# A nanobody interface with a Streptomyces TOBE domain-containing protein

## Sequences and site

Target, a TOBE domain-containing protein from Streptomyces: MKVAPDARVIAAGDLNDTHVGERFSYENAEGVAFHARIAFVEVRHDLVNVTLDGVVHEGNSVVLGLRPEEELHFTP

Starting nanobody (VHH): EVQLVESGGGVVQPGGSLRLSCAASGFTQPILIMYWYRQAAGIERELIASITDSRDTYYVDSVKGRFTISRDNSENTMYLQMNSLRAEDTGLYYCTALSPLSPKYKPLVLVLYWGQGTLVTVSS

Predicted structure:
Amino acid sequence: MKVAPDARVIAAGDLNDTHVGERFSYENAEGVAFHARIAFVEVRHDLVNVTLDGVVHEGNSVVLGLRPEEELHFTP
Amino acid sequence: EVQLVESGGGVVQPGGSLRLSCAASGFTQPILIMYWYRQAAGIERELIASITDSRDTYYVDSVKGRFTISRDNSENTMYLQMNSLRAEDTGLYYCTALSPLSPKYKPLVLVLYWGQGTLVTVSS
Repeated sequence: MKVAPDARVIAAGDLNDTHVGERFSYENAEGVAFHARIAFVEVRHDLVNVTLDGVVHEGNSVVLGLRPEEELHFTP
Repeated sequence: EVQLVESGGGVVQPGGSLRLSCAASGFTQPILIMYWYRQAAGIERELIASITDSRDTYYVDSVKGRFTISRDNSENTMYLQMNSLRAEDTGLYYCTALSPLSPKYKPLVLVLYWGQGTLVTVSS
């Protein structure tokens, strides 16, 4: 995971409404990085849906489906 | 072409009932979650209910016990049964659906699709 040393790390399963509006970084196992602002969070038993503010596909919102143990890195 | 088409809106008196339907078509990937949102004039859209492909449901407190969401897994159709309607339920009701762009992505890259809405007016 390529993140600044002072970044705050939060498991996807620990996300809640207080994280809406914050910017985060996430890198998957294939090295694909995501840098976005959280617009909405839905936490389920086995999946966390994170809506990416201002990120659209053909006019529709893009959502990342993360496993609860996946780590998001928030910069101060 | 992905489409979500809402129907069943109308004008009803307080205490009345309406049943909304949402027909989904054109999806090439499974629909994981379907949602109902509503928007009153001058207010941001609010989530009111959702249902997963395994039929787990969620309701906001203001509609709990009055509204029932359901989903026909053999059809791409979702319903919202609205009972004991109140003036504050007036608004434009949107169907939405969450579905992957492709089975290949990790994490899943999902799209939240929106219908155009059906109007519910609760007026004495």

The site lay on the target's β-strands. In the binder's CDR3, L108, L110 and L112 paired through backbone hydrogen bonds with target G65, V63 and S61. At one end of this pairing, binder P107 rested on target Y26, N28, F34 and L66; at the other, binder L101, V111 and Y113 covered target H57 and N60. Binder I33 and Y35 met a charged patch formed by target R44 and E42.

Residues are numbered sequentially along each chain, without an antibody numbering scheme. All structures and binding effects were computed rather than measured, and may be mistaken.

## The CDR3 strand and the charged patch

The first design carried V109I in CDR3 and ranked better than the start, becoming the parent sequence. Valine had made only marginal contact with target V62, V63 and L64, and isoleucine merely grazed V62 and V63. Both are β-branched residues suited to a strand, and isoleucine offers a little more nonpolar surface, but the contacts did not explain the gain.

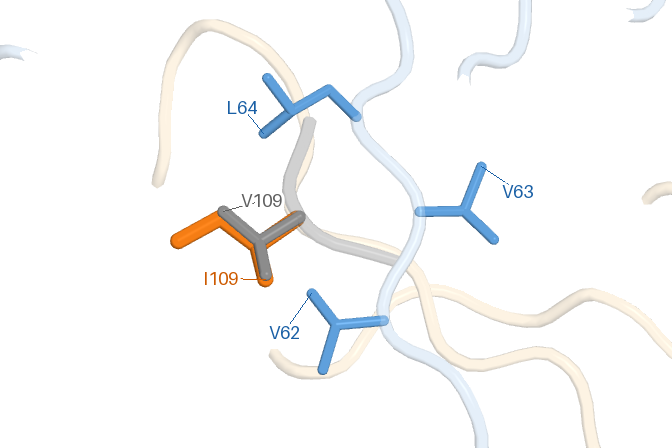
V109I beside target V62, V63 and L64, with the old side chain in gray, the new one in orange and target residues in blue. Dashes in these pictures mark polar contacts in a single prediction; a bond that most other predictions lack is treated as absent in the text.

Combining S50E and D56L in CDR2 with L112T in CDR3 was predicted to diminish binding, and the parent sequence was kept. E50 replaced serine's hydrogen bond to target R44 with a salt bridge and hydrogen-bonded to target H45, but it also approached the like charge of target E42. L56 brushed H45 instead of R44, and T112 kept the backbone bond to target S61. Binder I33 and T52 lost their packing against R44, as did V111 against target H57. Charge repulsion may have contributed, although no change was isolated.

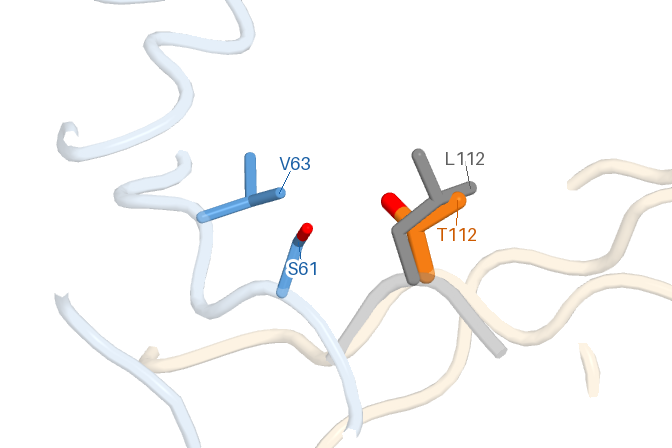
L112T with target S61 and V63.

With I33R in CDR1, the modelled interaction became far weaker. Isoleucine had lain against target R44. Arginine formed a salt bridge with target E42 but placed its positive charge near R44, which also lost its contact with binder T52. Because the target's opposite charges sat side by side, it was probably difficult to engage one here without being repelled by the other.

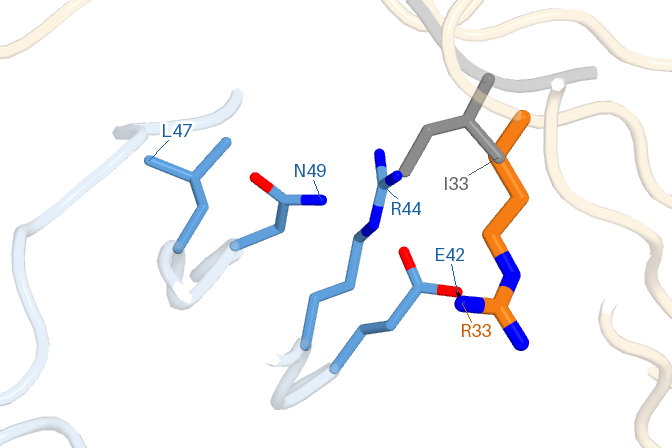
I33R among target E42, R44, L47 and N49.

## The ends of the paired strand

Y113A, at the end of CDR3, ranked worse than the parent sequence. The tyrosine had covered target N60, which alanine scarcely reached. Binder I109 gained contact with target F34, while T52 lost contact with target R44. The likeliest cost was removal of the broad aromatic surface lying over N60.

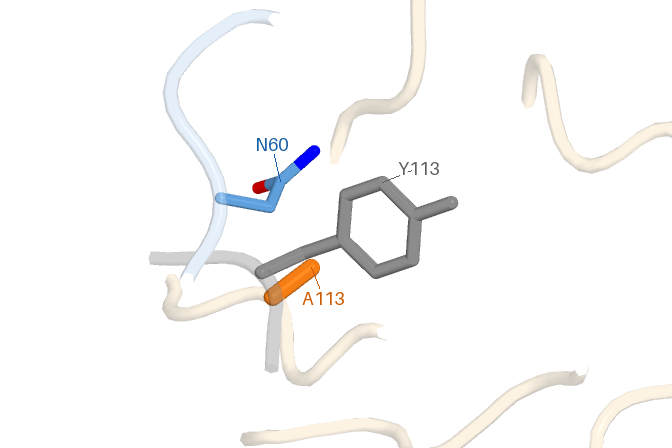
Y113A next to target N60.

A design carrying S50R, V111S and L112P was predicted to bind far more weakly. It could not be placed reliably on the target, so its contacts were unknown. In the parent sequence, S50 had hydrogen-bonded to target R44, V111 had rested on H57 and N60, and L112 had paired with S61. Arginine could repel R44, serine offers less nonpolar surface, and proline lacks the backbone NH used in strand pairing, so any of the changes might have been responsible.

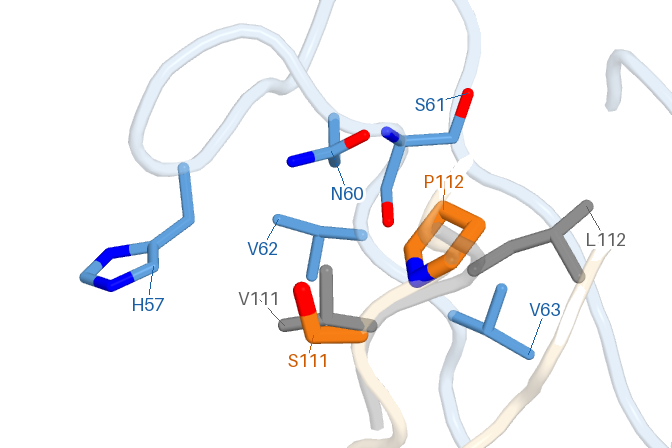
L112P and V111S, superimposed on the parent's pose, with target H57, N60, S61, V62 and V63.

P107E in CDR3 was predicted to boost binding and joined V109I in the parent sequence. Proline's contacts with target Y26, N28, F34 and L66 gave way to a glancing contact between glutamate and target G65. Binder K106 also lost its backbone hydrogen bond to target N28, and T52 its packing against R44. In exchange, binder L108 settled against target L64 and I109 against F34. Since glutamate itself touched so little, removing the rigid proline may have let its hydrophobic neighbours fit better.

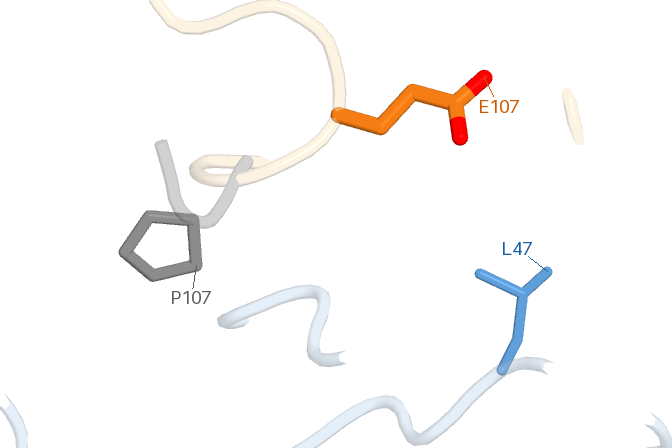
P107E, with the earlier binder superimposed on the new pose and target L47 drawn.

## CDR2 and the contact at target H57

The CDR2 change R55G left predicted binding essentially unchanged and was not carried forward. Neither arginine nor glycine made a persistent contact with the target, consistent with a position outside the interface.

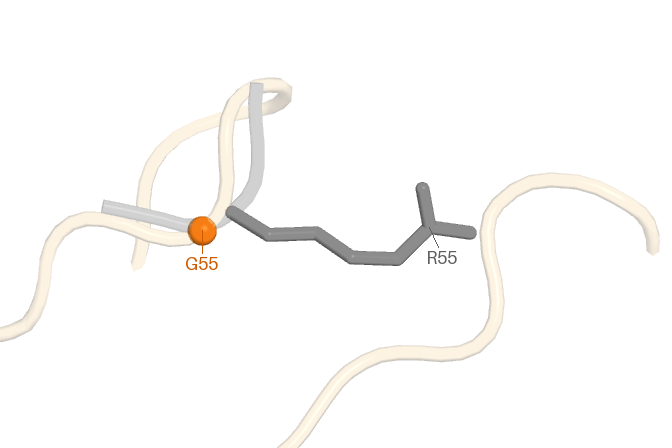
R55G, with no target residue near enough to be drawn.

L101G in CDR3 ranked far worse. Leucine had leaned on target H57, and the glycine design had no dependable placement. Glycine both removes the side chain and loosens the backbone, and this design could not separate those effects.

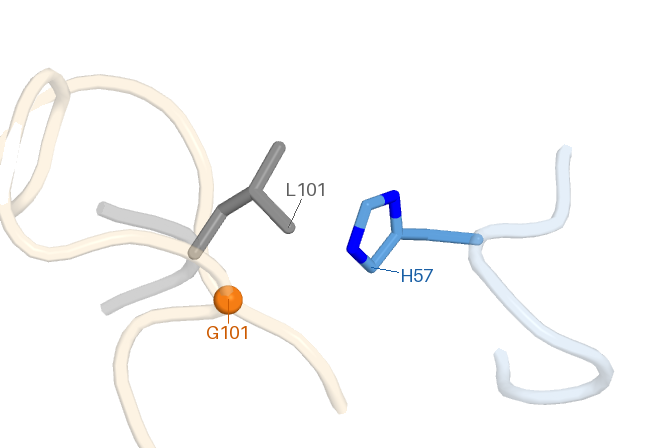
L101G beside target H57.

At the same position, L101Q also made the modelled interaction far weaker, again leaving the binder's placement uncertain. Glutamine is close to leucine in size and lacks glycine's backbone flexibility, but it ends in a polar amide. Together, these designs suggested that the position facing target H57 needed nonpolar bulk.

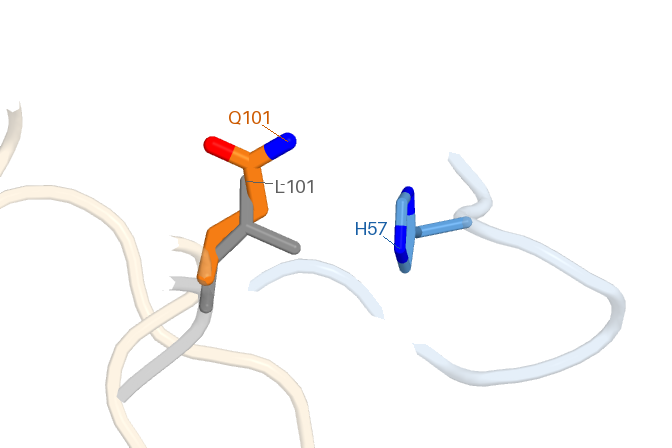
L101Q beside target H57.

## The middle of the paired strand

Together, I33W, L108I and L110Y were predicted to diminish binding greatly. W33 lay against target L47, whereas isoleucine in this parent had only skimmed E42, R44 and N49. I108 kept target F34 and the backbone bond to G65 but lost L64. Y110 kept its backbone bond to target V63 while its packing moved from V63 to G65. Binder Y35 switched its hydrogen bond from target E42 to N49, and the binder's own L47 and Y58 gained contacts with target R44 and H45, respectively. The new contacts apparently did not compensate for what was disturbed.

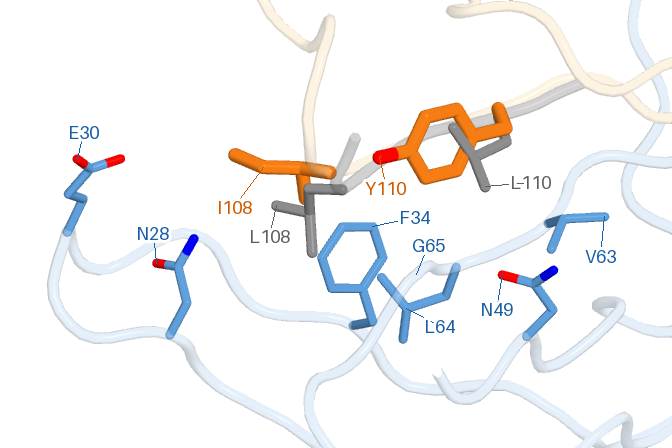
L108I and L110Y with nearby target residues, including F34, V63, L64 and G65.

L110Y alone likewise ranked far worse. The backbone bond to target V63 again survived, but leucine's packing against V63 was replaced by tyrosine's against G65. A compact aliphatic side chain probably fitted the valine better than a long aromatic one could. This change was enough for a large loss, which left the separate effects of I33W and L108I unresolved.

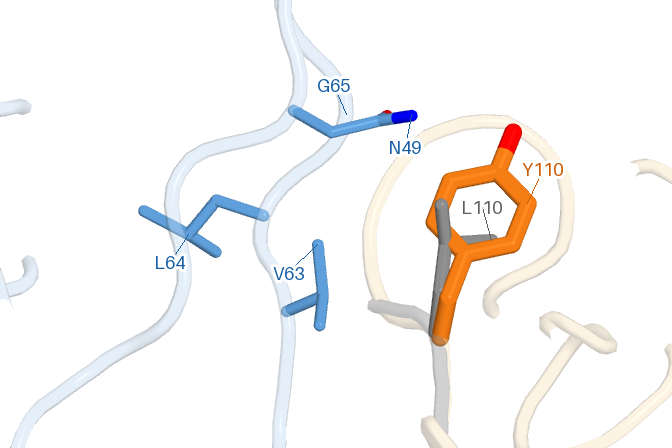
L110Y with target N49, V63, L64 and G65.

## The flanks of the paired strand

With S50R, L101G and Y113R combined, the modelled interaction became far weaker. The parent's S50, L101 and Y113 had engaged target R44, H57 and N60, respectively, but the new complex was too uncertain for contacts to be assigned. L101G alone had already produced a large loss, so neither arginine could be judged from this design.

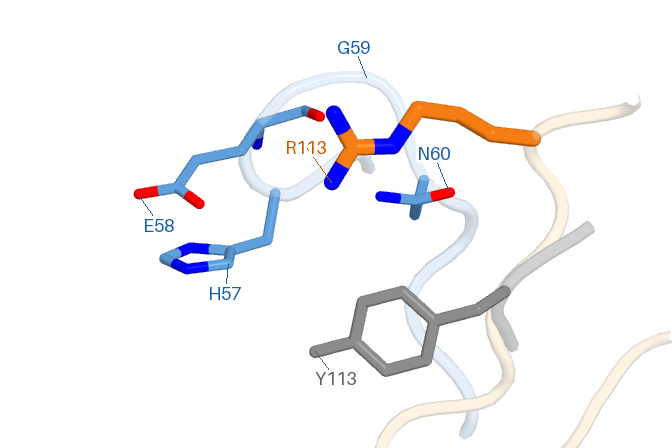
Y113R, superimposed on the parent's pose, with target H57, E58, G59 and N60.

The S50W design was predicted to bind more weakly. Serine's hydrogen bond to target R44 disappeared, and tryptophan made only slight contact with target E42. A small polar residue appeared to suit this position, a reading compatible with the earlier combinations containing glutamate or arginine.

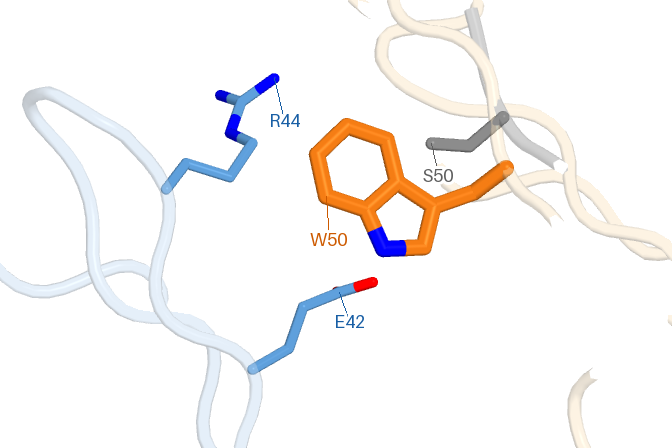
S50W near target E42 and R44.

I33E weakened the modelled interaction. Glutamate formed a salt bridge with target R44 in place of isoleucine's light contacts, but binder Y35 lost both its hydrogen bond and its packing with target E42. Binder L108 also lost target L64, while Y105 gained V32. Either charge at position 33 had thus made a salt bridge and still ranked below isoleucine, suggesting that charge there disturbed neighbouring interactions worth more than the bridge.

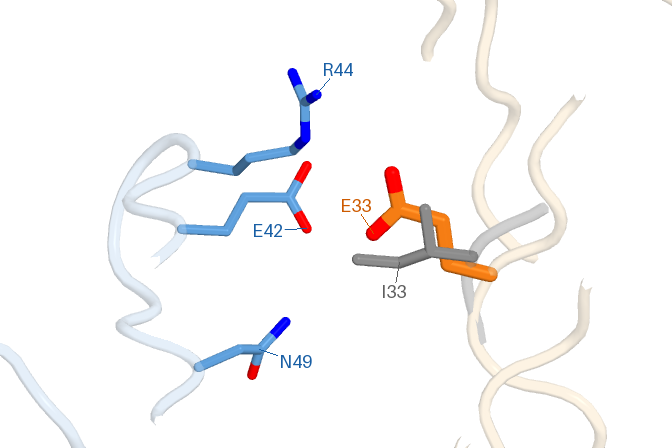
I33E near target E42, R44 and N49.

## The interface rim and target F34 and N60

A design with Q29L in CDR1, Y58D in CDR2 and K106G in CDR3 was predicted to bind more tightly, and all three changes entered the parent sequence. Y58 had grazed target R44; otherwise, neither the old nor the new residues held a lasting contact with the target. The changes made the binder more negative and may have altered its loop conformations, but the contacts offered no explanation and no single change could be credited.

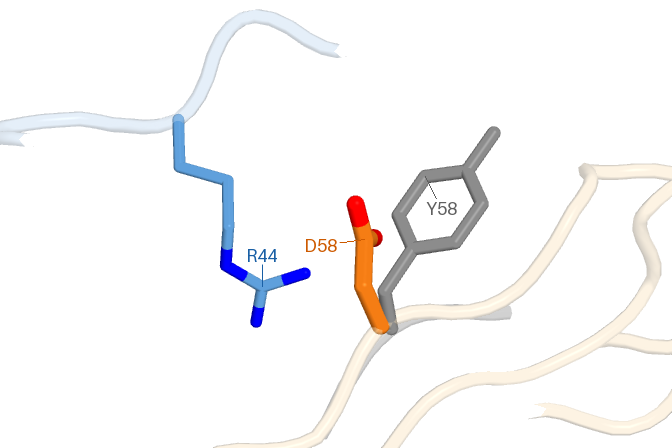
Y58D with target R44.

Adding D56R, E107N and I109L produced a design that ranked worse than this new parent. R56 traded a slight contact with target R44 for a salt bridge to target D46, and binder D58 gained packing and a salt bridge with R44. N107 still brushed target G65 and L109 still lay on F34, but binder L108 lost its contact with target V32. Poorer seating of CDR3 was one possible cause, though the changes were not separated.

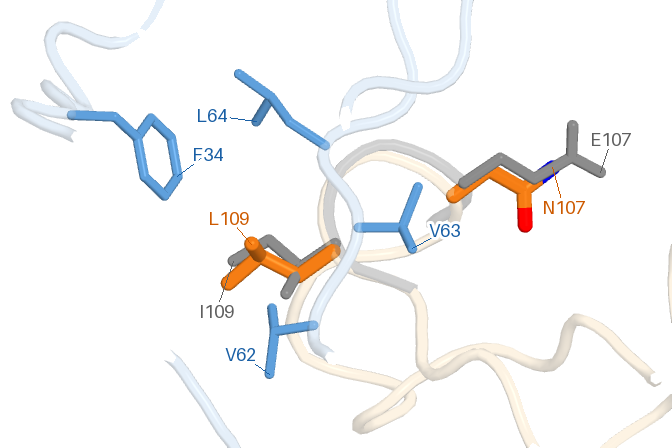
I109L and E107N with target F34, V62, V63 and L64.

Y113K was predicted to diminish binding sharply. Tyrosine had rested on target N60, whereas the lysine design yielded no trustworthy arrangement of the complex. Like alanine, lysine removed the flat ring, and its flexible, charged chain may have added a further cost.

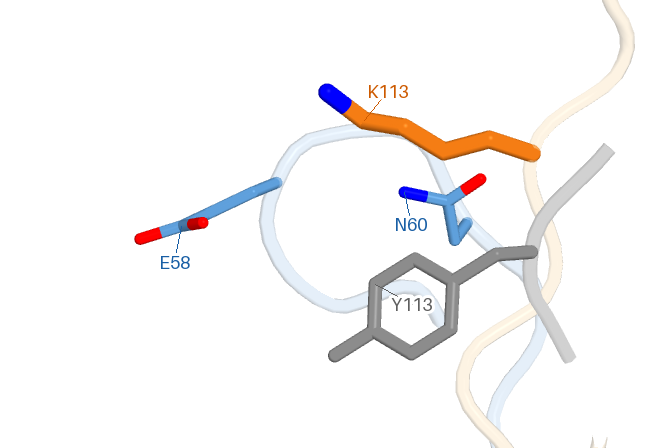
Y113K, superimposed on the parent's pose, with target E58 and N60.

## The interface as a whole

The best design carried Q29L, Y58D, K106G, P107E and V109I. It ranked far better than the start, and its interface was predicted with confidence.

Final nanobody: EVQLVESGGGVVQPGGSLRLSCAASGFTLPILIMYWYRQAAGIERELIASITDSRDTDYVDSVKGRFTISRDNSENTMYLQMNSLRAEDTGLYYCTALSPLSPKYGELILVLYWGQGTLVTVSS

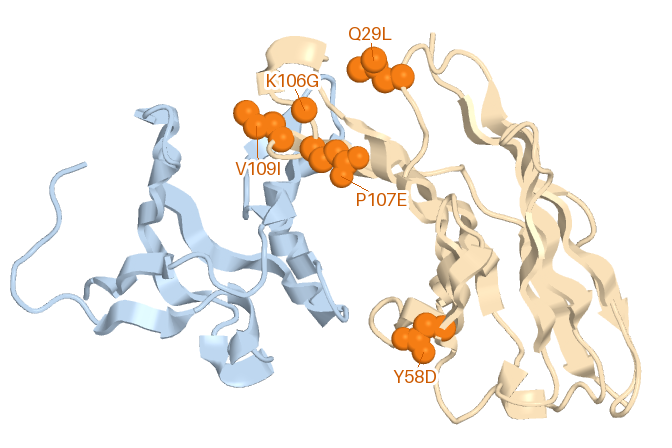
The final complex, with the target in pale blue, the binder in pale orange and side chains that differ from the start as orange spheres.

The predictions favored a CDR3 strand whose positions 108, 110 and 112 paired with the backbone of target G65, V63 and S61. The clearest side-chain preferences were leucine at 110 against target V63, leucine at 101 against target H57 and tyrosine at 113 over target N60. Nonpolar binder residues completed this surface: L108 on target V32, F34 and L64, I109 on F34, Y105 on V32, L98 on V63, and V111 on H57 and N60. At binder position 107, glutamate was preferred to proline.

At the charged patch, the predictions favored neutral partners, with binder Y35 hydrogen-bonded to target E42, a small S50 hydrogen-bonded to target R44, and isoleucine at 33. They disfavored charge at 33, a bulky ring at 50 or 110, glycine or a polar amide at 101, and loss of the ring at 113. Every design that added a salt bridge ranked below its parent, so preserving nonpolar packing and the existing hydrogen bonds appeared the more promising course.